Interviewer: The target is an RNA polymerase sigma-70 region 2 domain-containing protein: MDQAGTDTWIAEALDEARAGRRDALGRLVVEFSPLLWQVARTAGLDRGASEDVVQTTWLRLLDHLDGILHPAALIGWLVTVARREAWRARGASQRERPVEPGITEPADAGPEPDERLVVEERRRVLWSAVRQLPRRCQDLLRIVAFVHRPDYTAVAGALNMPTGSIGPTRGRCLAKLRHLLAADPRWSTP

The starting design is a 64-residue minibinder: MRRVRLKLEDLELELELMDLFFEEFVGSGESSEEARREYREWRREVEREVYREFRREQRRARRR

Structure prediction before any mutation:
Amino acid sequence: MDQAGTDTWIAEALDEARAGRRDALGRLVVEFSPLLWQVARTAGLDRGASEDVVQTTWLRLLDHLDGILHPAALIGWLVTVARREAWRARGASQRERPVEPGITEPADAGPEPDERLVVEERRRVLWSAVRQLPRRCQDLLRIVAFVHRPDYTAVAGALNMPTGSIGPTRGRCLAKLRHLLAADPRWSTP
Amino acid sequence: MRRVRLKLEDLELELELMDLFFEEFVGSGESSEEARREYREWRREVEREVYREFRREQRRARRR
Repeated sequence: MDQAGTDTWIAEALDEARAGRRDALGRLVVEFSPLLWQVARTAGLDRGASEDVVQTTWLRLLDHLDGILHPAALIGWLVTVARREAWRARGASQRERPVEPGITEPADAGPEPDERLVVEERRRVLWSAVRQLPRRCQDLLRIVAFVHRPDYTAVAGALNMPTGSIGPTRGRCLAKLRHLLAADPRWSTP
Repeated sequence: MRRVRLKLEDLELELELMDLFFEEFVGSGESSEEARREYREWRREVEREVYREFRREQRRARRR
């Protein structure tokens, strides 16, 4: 099944759900929930909290169906929402425990105003390069950036790719990104 | 010196992508200071794991 086939059935499922057939999302839930669970697990959540994050993410999709204009944006949207929910859940859990001495940081070490301008420029250049990548690369890089050491089976399912191709594809996507950055005179290697 | 390697520059680029995608998410709406604090803690832990894994692979490569 190629990429066009993947976008087609997702578009159909979203259209049917918008028309009131809420069960049309069932295939999306089956195909993408393992990835969303992995996002929550990487944030350090236990099984119950991870299941809650996954469920909440799907409920938010139902509330924003009209806002998902392109099927290609669905994977990025889902991962982004699940990540936000997982961090909220982790923060809520930690509010009930005192922070132990020994690793407590001083006040926020965020960038100074001039450092902020440099960081913002670097970020802009990186975004420009990322946006030039194929959509599959953008989705894959989002997943590996946030899940860190993801279960490649879940990633493969979400991207409709063979499991054995995830690692090599990640490598090719990063190589393309490095090439684009090397060609941009505004990008400097740290 | 040639070796099959876990490329440090790829790992560091992925750390940059983590920050990029987090800032995209934060910039889409007002975020709590708590969420930013939790991200920074998690991000430091991921960075430690990345470099620990890289050093482990370097030691394995040299023993071969």

Where do they meet?

Designer: The binder's first helix lies against a greasy target patch including Leu126, Trp127, Leu141 and Leu177, ringed by arginines. Its second helix reaches target Phe146 and His148. All structures and outcomes here are computed predictions, judged at the interface, rather than measurements. Each round mutates the baseline, the best binder so far.

Interviewer: Round one is D10F, E14V, E16D and E49H. The first three acids pair with target Arg178, Arg170 and Arg122, respectively, while binder Glu49 grazes target His148. What happens?

Designer: Predicted binding is sharply reduced, and no reliable pose emerges. Disturbing three salt bridges at once may be too much, though each one's share is unknown.

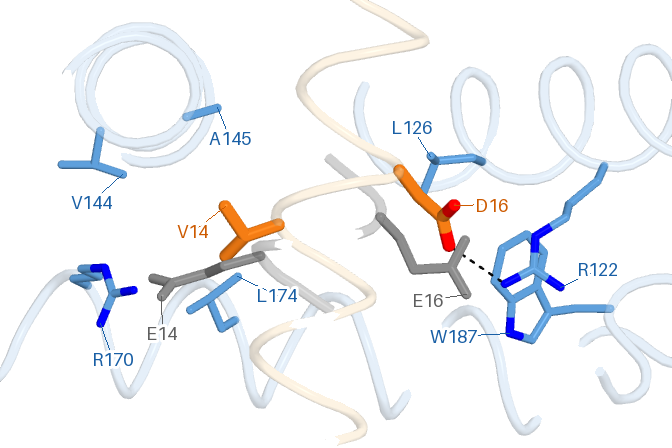
E16D and E14V near target Arg122, Arg170 and Leu174, with old side chains gray, new ones orange and target residues blue. The close-ups each come from a single predicted structure, whose polar contacts are dashed; the text follows the consensus of the predictions, so the two can differ.

Interviewer: Next are F22N, E24D, E34P and E38L. Binder Glu24 contacts target Trp127 and Arg142, Phe22 brushes target Phe146, and the others lack steady partners.

Designer: Predicted binding is essentially unchanged, so the baseline stays. In a shifted pose, Asp24 pairs with target Arg41 and Arg47, while Asn22, Pro34 and Leu38 meet target Phe146, Val30 and Glu31. Gains and losses may cancel.

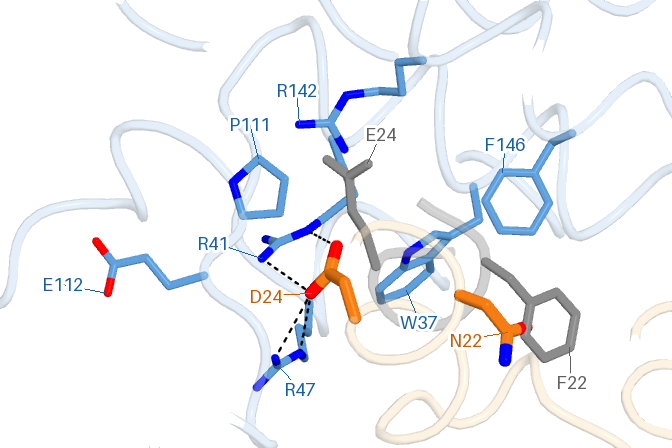
E24D and F22N near target Arg41, Arg47 and Phe146, with the old binder laid onto the new pose.

Interviewer: What about E14F, L17N, M18D and F25M? Binder Leu17 rests against target Leu126, Leu141 and Leu177, Met18 against Ala145, and Glu14 against Arg170 and Leu174. Phe25 has no lasting contact.

Designer: These are predicted to impair binding severely, leaving the placement uncertain. Putting polar asparagine among three leucines is a plausible cause.

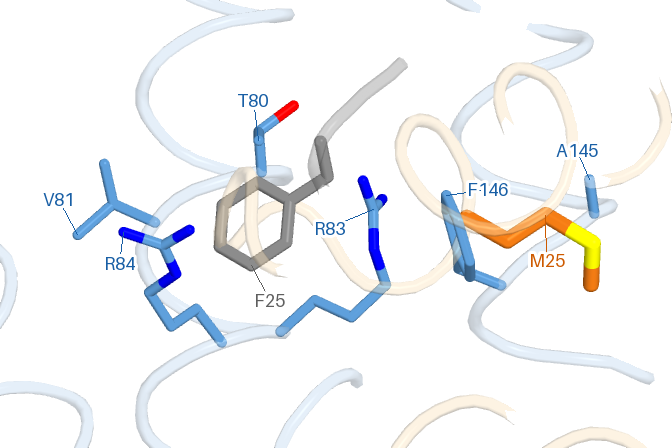
F25M near target Arg83, Arg84 and Phe146, overlaid on the earlier pose.

Interviewer: And E9D, E38R, Y39E and E53I? Binder Glu9, Tyr39 and Glu53 only skim target Arg178, Phe146 and Arg149, and Glu38 has no regular partner.

Designer: The modelled interface deteriorates badly, with no dependable pose. Such faint original contacts don't explain the result.

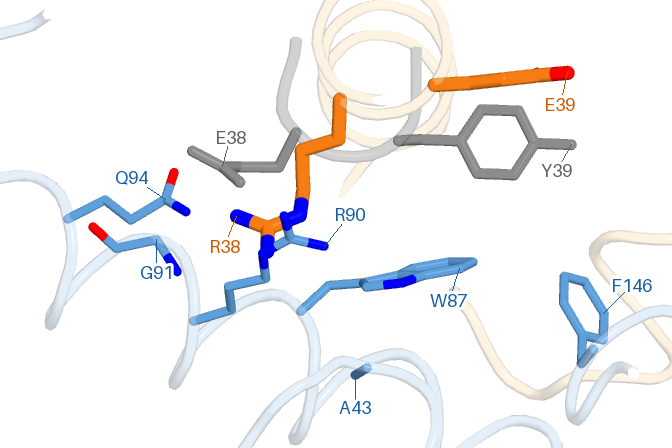
E38R and Y39E near target Trp87, Arg90 and Phe146, overlaid on the earlier pose.

Interviewer: Round five brings L20F, F21V, E34A and E53D. Binder Leu20 touches target Arg123, Leu126 and Trp127, and Phe21 nestles among Trp127, Leu141, Arg142, Ala145 and Phe146. The two glutamates contact little or nothing.

Designer: Predicted affinity decreases steeply, and the binder finds no clear position. Valine probably underfills the space of the Phe21 ring, and a new ring at 20 may crowd its neighbors.

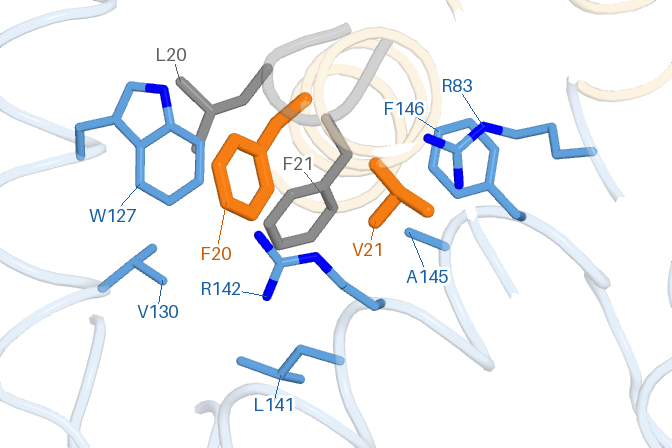
F21V and L20F near target Trp127, Leu141 and Phe146, overlaid on the earlier pose.

Interviewer: Then come L13A, L20G, E38M and E53R. Binder Leu13 leans on target Leu174 and Leu177, Leu20 on the Trp127 patch, and both glutamates are peripheral.

Designer: The set is predicted to diminish binding greatly, with no trustworthy pose. Trimming both leucines likely removes hydrophobic packing, and glycine may also loosen the helix.

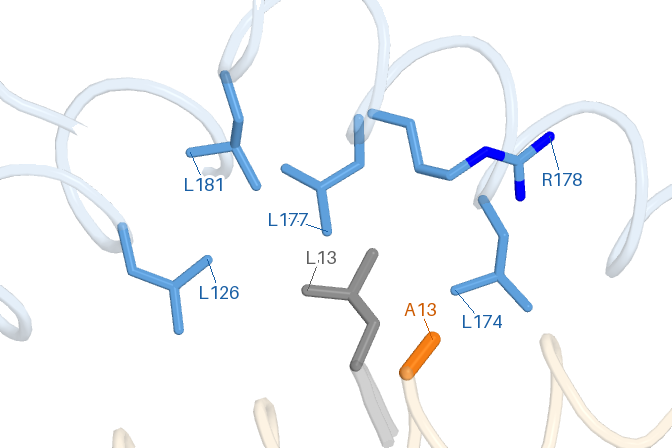
L13A near target Leu174, Leu177 and Leu181, overlaid on the earlier pose.

Interviewer: How do E14D, L20M, R40S and E49A fare? Binder Glu14 and Leu20 have the partners described, while Arg40 and Glu49 graze target Asp108 and His148.

Designer: Predicted binding is reduced, and the pose moves. Asp14 keeps the bridge to target Arg170 but loses Leu174, whereas Met20 adds target Val130. The shorter acid or the more flexible methionine may fit less snugly.

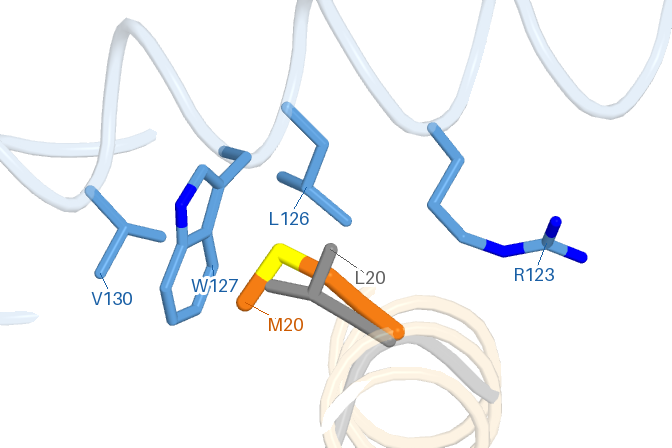
L20M near target Leu126, Trp127 and Val130, with the old binder laid onto the new pose.

Interviewer: Round eight is D10N, M18Q, E38A and E49Y. Binder Asp10 contacts target Leu174 and Arg178, Met18 touches Ala145, Glu49 skims His148, and Glu38 has no steady partner.

Designer: Together they are predicted to improve binding, and this becomes the baseline. The binder repositions, with Asn10 hydrogen-bonding to target Arg178 and Gln18 to His148. Ala38 meets target Val30, and Tyr49 covers Met1, Asp2 and His148. Binder Glu24 also gains a bridge to target Arg41. The broader contact probably helps, but no single mutation can be credited.

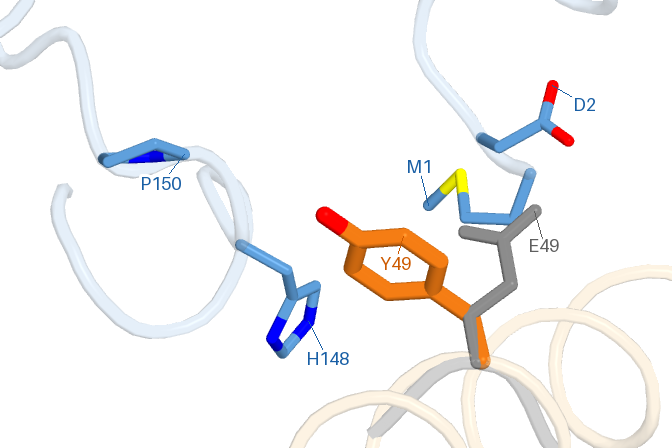
E49Y near target Met1, Asp2 and His148, with the old binder laid onto the new pose.

Interviewer: From there, what of E9K, L13M, D19E and R52E? Binder Leu13 now touches target Leu174, Leu177 and Leu181. Glu9 and Arg52 brush target Arg178 and Asp2, and Asp19 has no stable contact.

Designer: Predicted affinity decreases markedly, and the pose is unresolved. Methionine may suit the leucine cluster poorly, and both charge reversals could repel nearby target residues.

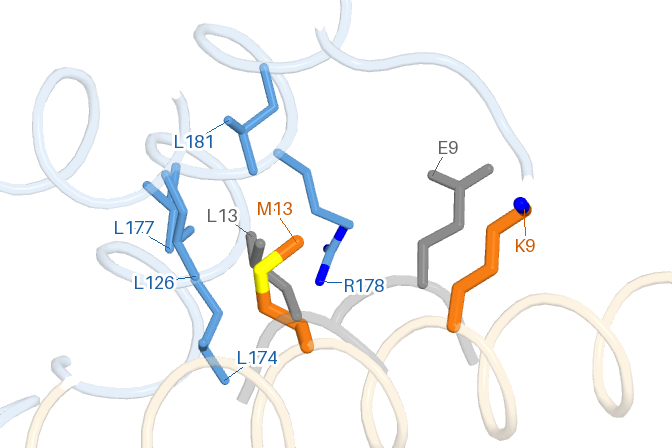
L13M and E9K near target Leu174, Leu177 and Arg178.

Interviewer: Consider E14R, Q18T, F25Y and E33K. Binder Glu14 bridges to target Arg170, Gln18 bonds to His148, and Phe25 now lies on Ser33, Pro34 and Trp37. Glu33 is unengaged.

Designer: The modelled interface holds roughly level, so the baseline stands. Tyr25 keeps the same partners, and Thr18 retains the bond to target His148 while adding one to Ala145's backbone. Arg14 sits against target Arg170 despite their like charges, suggesting that bridge is dispensable.

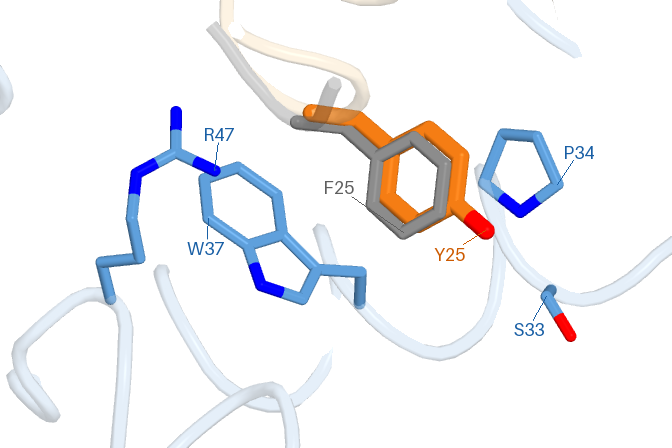
F25Y near target Ser33, Pro34, Trp37 and Arg47.

Interviewer: What follows from L13D, Q18R, F22L and E33L? Binder Leu13 occupies the leucine cluster, Gln18 contacts target Ala145, Phe146 and His148, Phe22 touches Pro34, and Glu33 has no partner.

Designer: Predicted binding is heavily reduced, with no credible pose. Burying aspartate among leucines is probably costly, and arginine may be too bulky at 18.

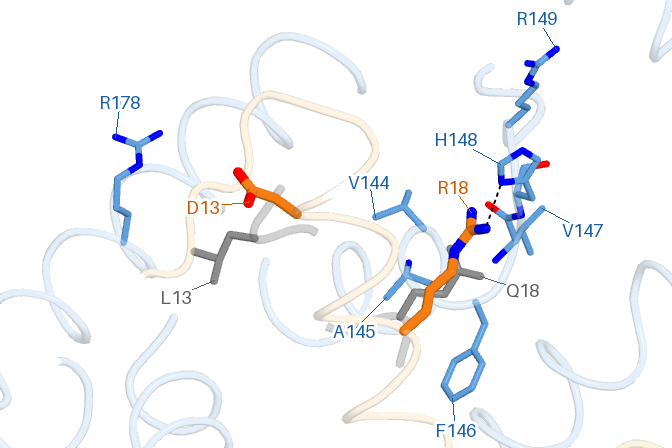
Q18R and L13D near target Ala145, His148 and Arg178.

Interviewer: Round twelve has E14N, F25M, W42Y and E45R. Binder Glu14 contacts target Arg170 and Leu174, Phe25 the Trp37 patch, and Trp42 Glu31. Glu45 grazes target Met1 and Arg27.

Designer: This combination is predicted to boost binding, making it the baseline. Tyr42 adds a hydrogen bond to target His148, and Arg45 forms a salt bridge with Glu31, despite lying against Arg27. Met25 keeps target Pro34 and Trp37, while Asn14 makes only glancing contact. The second helix's new bonds may outweigh the lost Arg170 bridge.

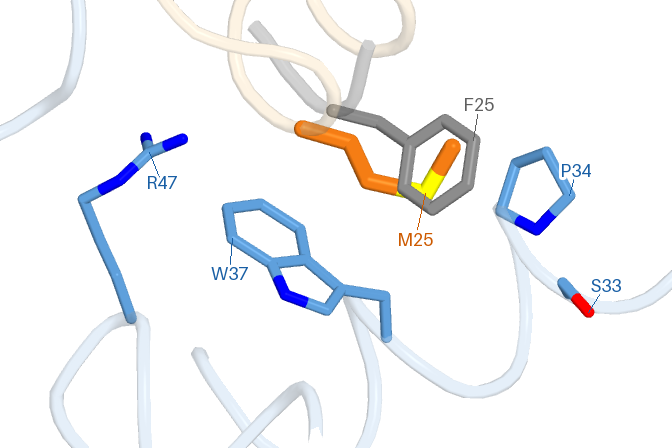
F25M near target Pro34, Trp37 and Arg47.

Interviewer: Now Q18M, S28P, R45E and Y49E. Binder Gln18 bonds to target His148, Arg45 pairs with Glu31, and Tyr49 rests on His148 and Arg149. Ser28, in the loop, has no steady contact.

Designer: The modelled interface deteriorates substantially as the pose shifts. Glu49 gains a bridge to target Arg149, but Met18 cannot keep the His148 bond, Glu45 disengages, and binder Glu24 loses target Trp37, Gln38 and Arg41. The new bridge apparently cannot compensate.

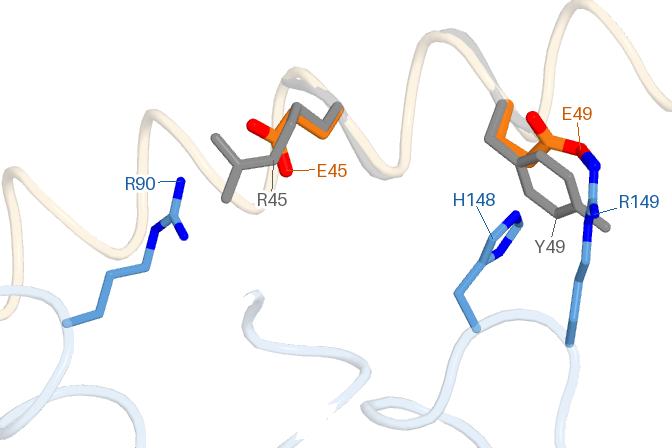
Y49E and R45E near target Arg90, His148 and Arg149, with the old binder laid onto the new pose.

Interviewer: And L13M, E24W, Y39K and R45E? Binder Glu24 ties together target Gln38, Arg41 and Arg142. Leu13 sits among the leucines, Tyr39 skims target Val30, and Arg45 bridges to Glu31.

Designer: They are predicted to impair binding drastically, and no convincing pose remains. Tryptophan cannot replace Glu24's salt bridges, a likely cost, though L13M and R45E also appear in other poorly ranked variants.

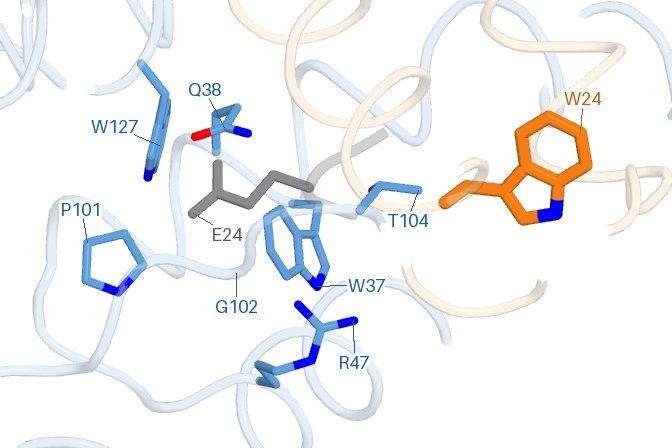
E24W near target Trp37, Gln38 and Trp127, overlaid on the earlier pose.

Interviewer: What about E16Q, L20I, R45F and V46M? Binder Glu16 contacts target Arg122 and Trp187, Leu20 the Trp127 patch, Arg45 Arg27 and Glu31, and Val46 His148.

Designer: Predicted affinity decreases considerably. Ile20 keeps its partners, but Gln16 loses the bridge, Phe45 touches target Met1 instead, and Met46 comes away. Binder Gln18 also loses its bond to target His148. These scattered losses probably add up.

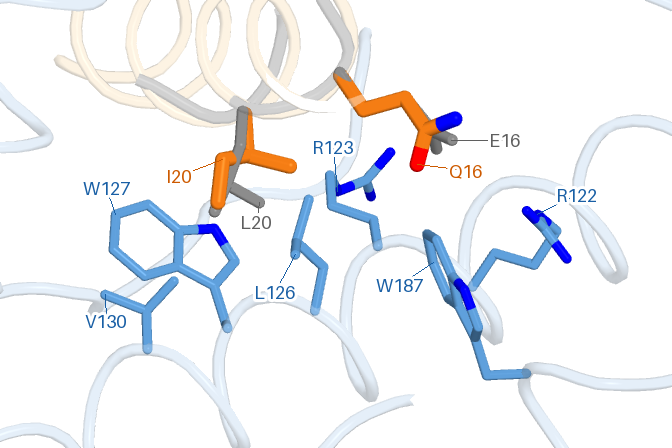
L20I and E16Q near target Arg122, Trp127 and Trp187.

Interviewer: Round sixteen is E9L, E12N, E16K and R45Q. Binder Glu16 and Arg45 bridge to target Arg122 and Glu31, Glu9 brushes Arg178, and Glu12 is unengaged.

Designer: Predicted binding is greatly reduced. Leu9 reaches target Arg178 and Gln45 bonds to Arg27, but both bridges vanish, as does the bond from binder Gln18 to target His148. Losing those polar links is the likely reason.

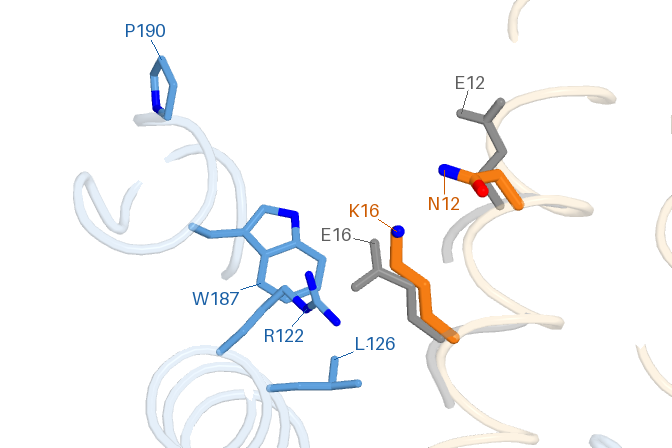
E16K and E12N near target Arg122 and Trp187.

Interviewer: Which design is best overall?

Designer: The round twelve baseline, carrying D10N, E14N, M18Q, F25M, E38A, W42Y, E45R and E49Y. Its predicted binding is greatly improved over the start, and its interface is confidently modelled.

Its sequence is: MRRVRLKLENLELNLELQDLFFEEMVGSGESSEEARRAYREYRRRVERYVYREFRREQRRARRR

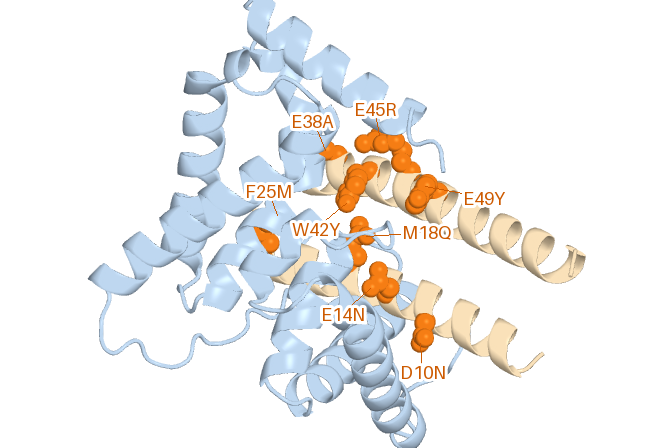
The final complex, with the target pale blue, the binder pale orange and side chains that differ from the start as orange spheres.

Interviewer: So what does this target want from a binder?

Designer: With mutations always grouped, individual preferences are inferences. The predictions favor a hydrophobic stripe of binder Leu13, Leu17, Leu20 and Phe21 against the target's leucines and Trp127. They favor acids at binder 16 and 24, facing target arginines, while neutral asparagine serves at 10 and 14.

Around target His148, they favor hydrogen-bonding side chains at binder 18 and 42, such as glutamine and tyrosine, with Val46 and Tyr49 packing alongside. Binder Arg45 suits target Glu31, and Met25 and Ala38 provide nonpolar contact near target Trp37 and Val30. They disfavor resizing the stripe's residues, putting polar groups into it, or giving up the charges at 16, 24 and 45.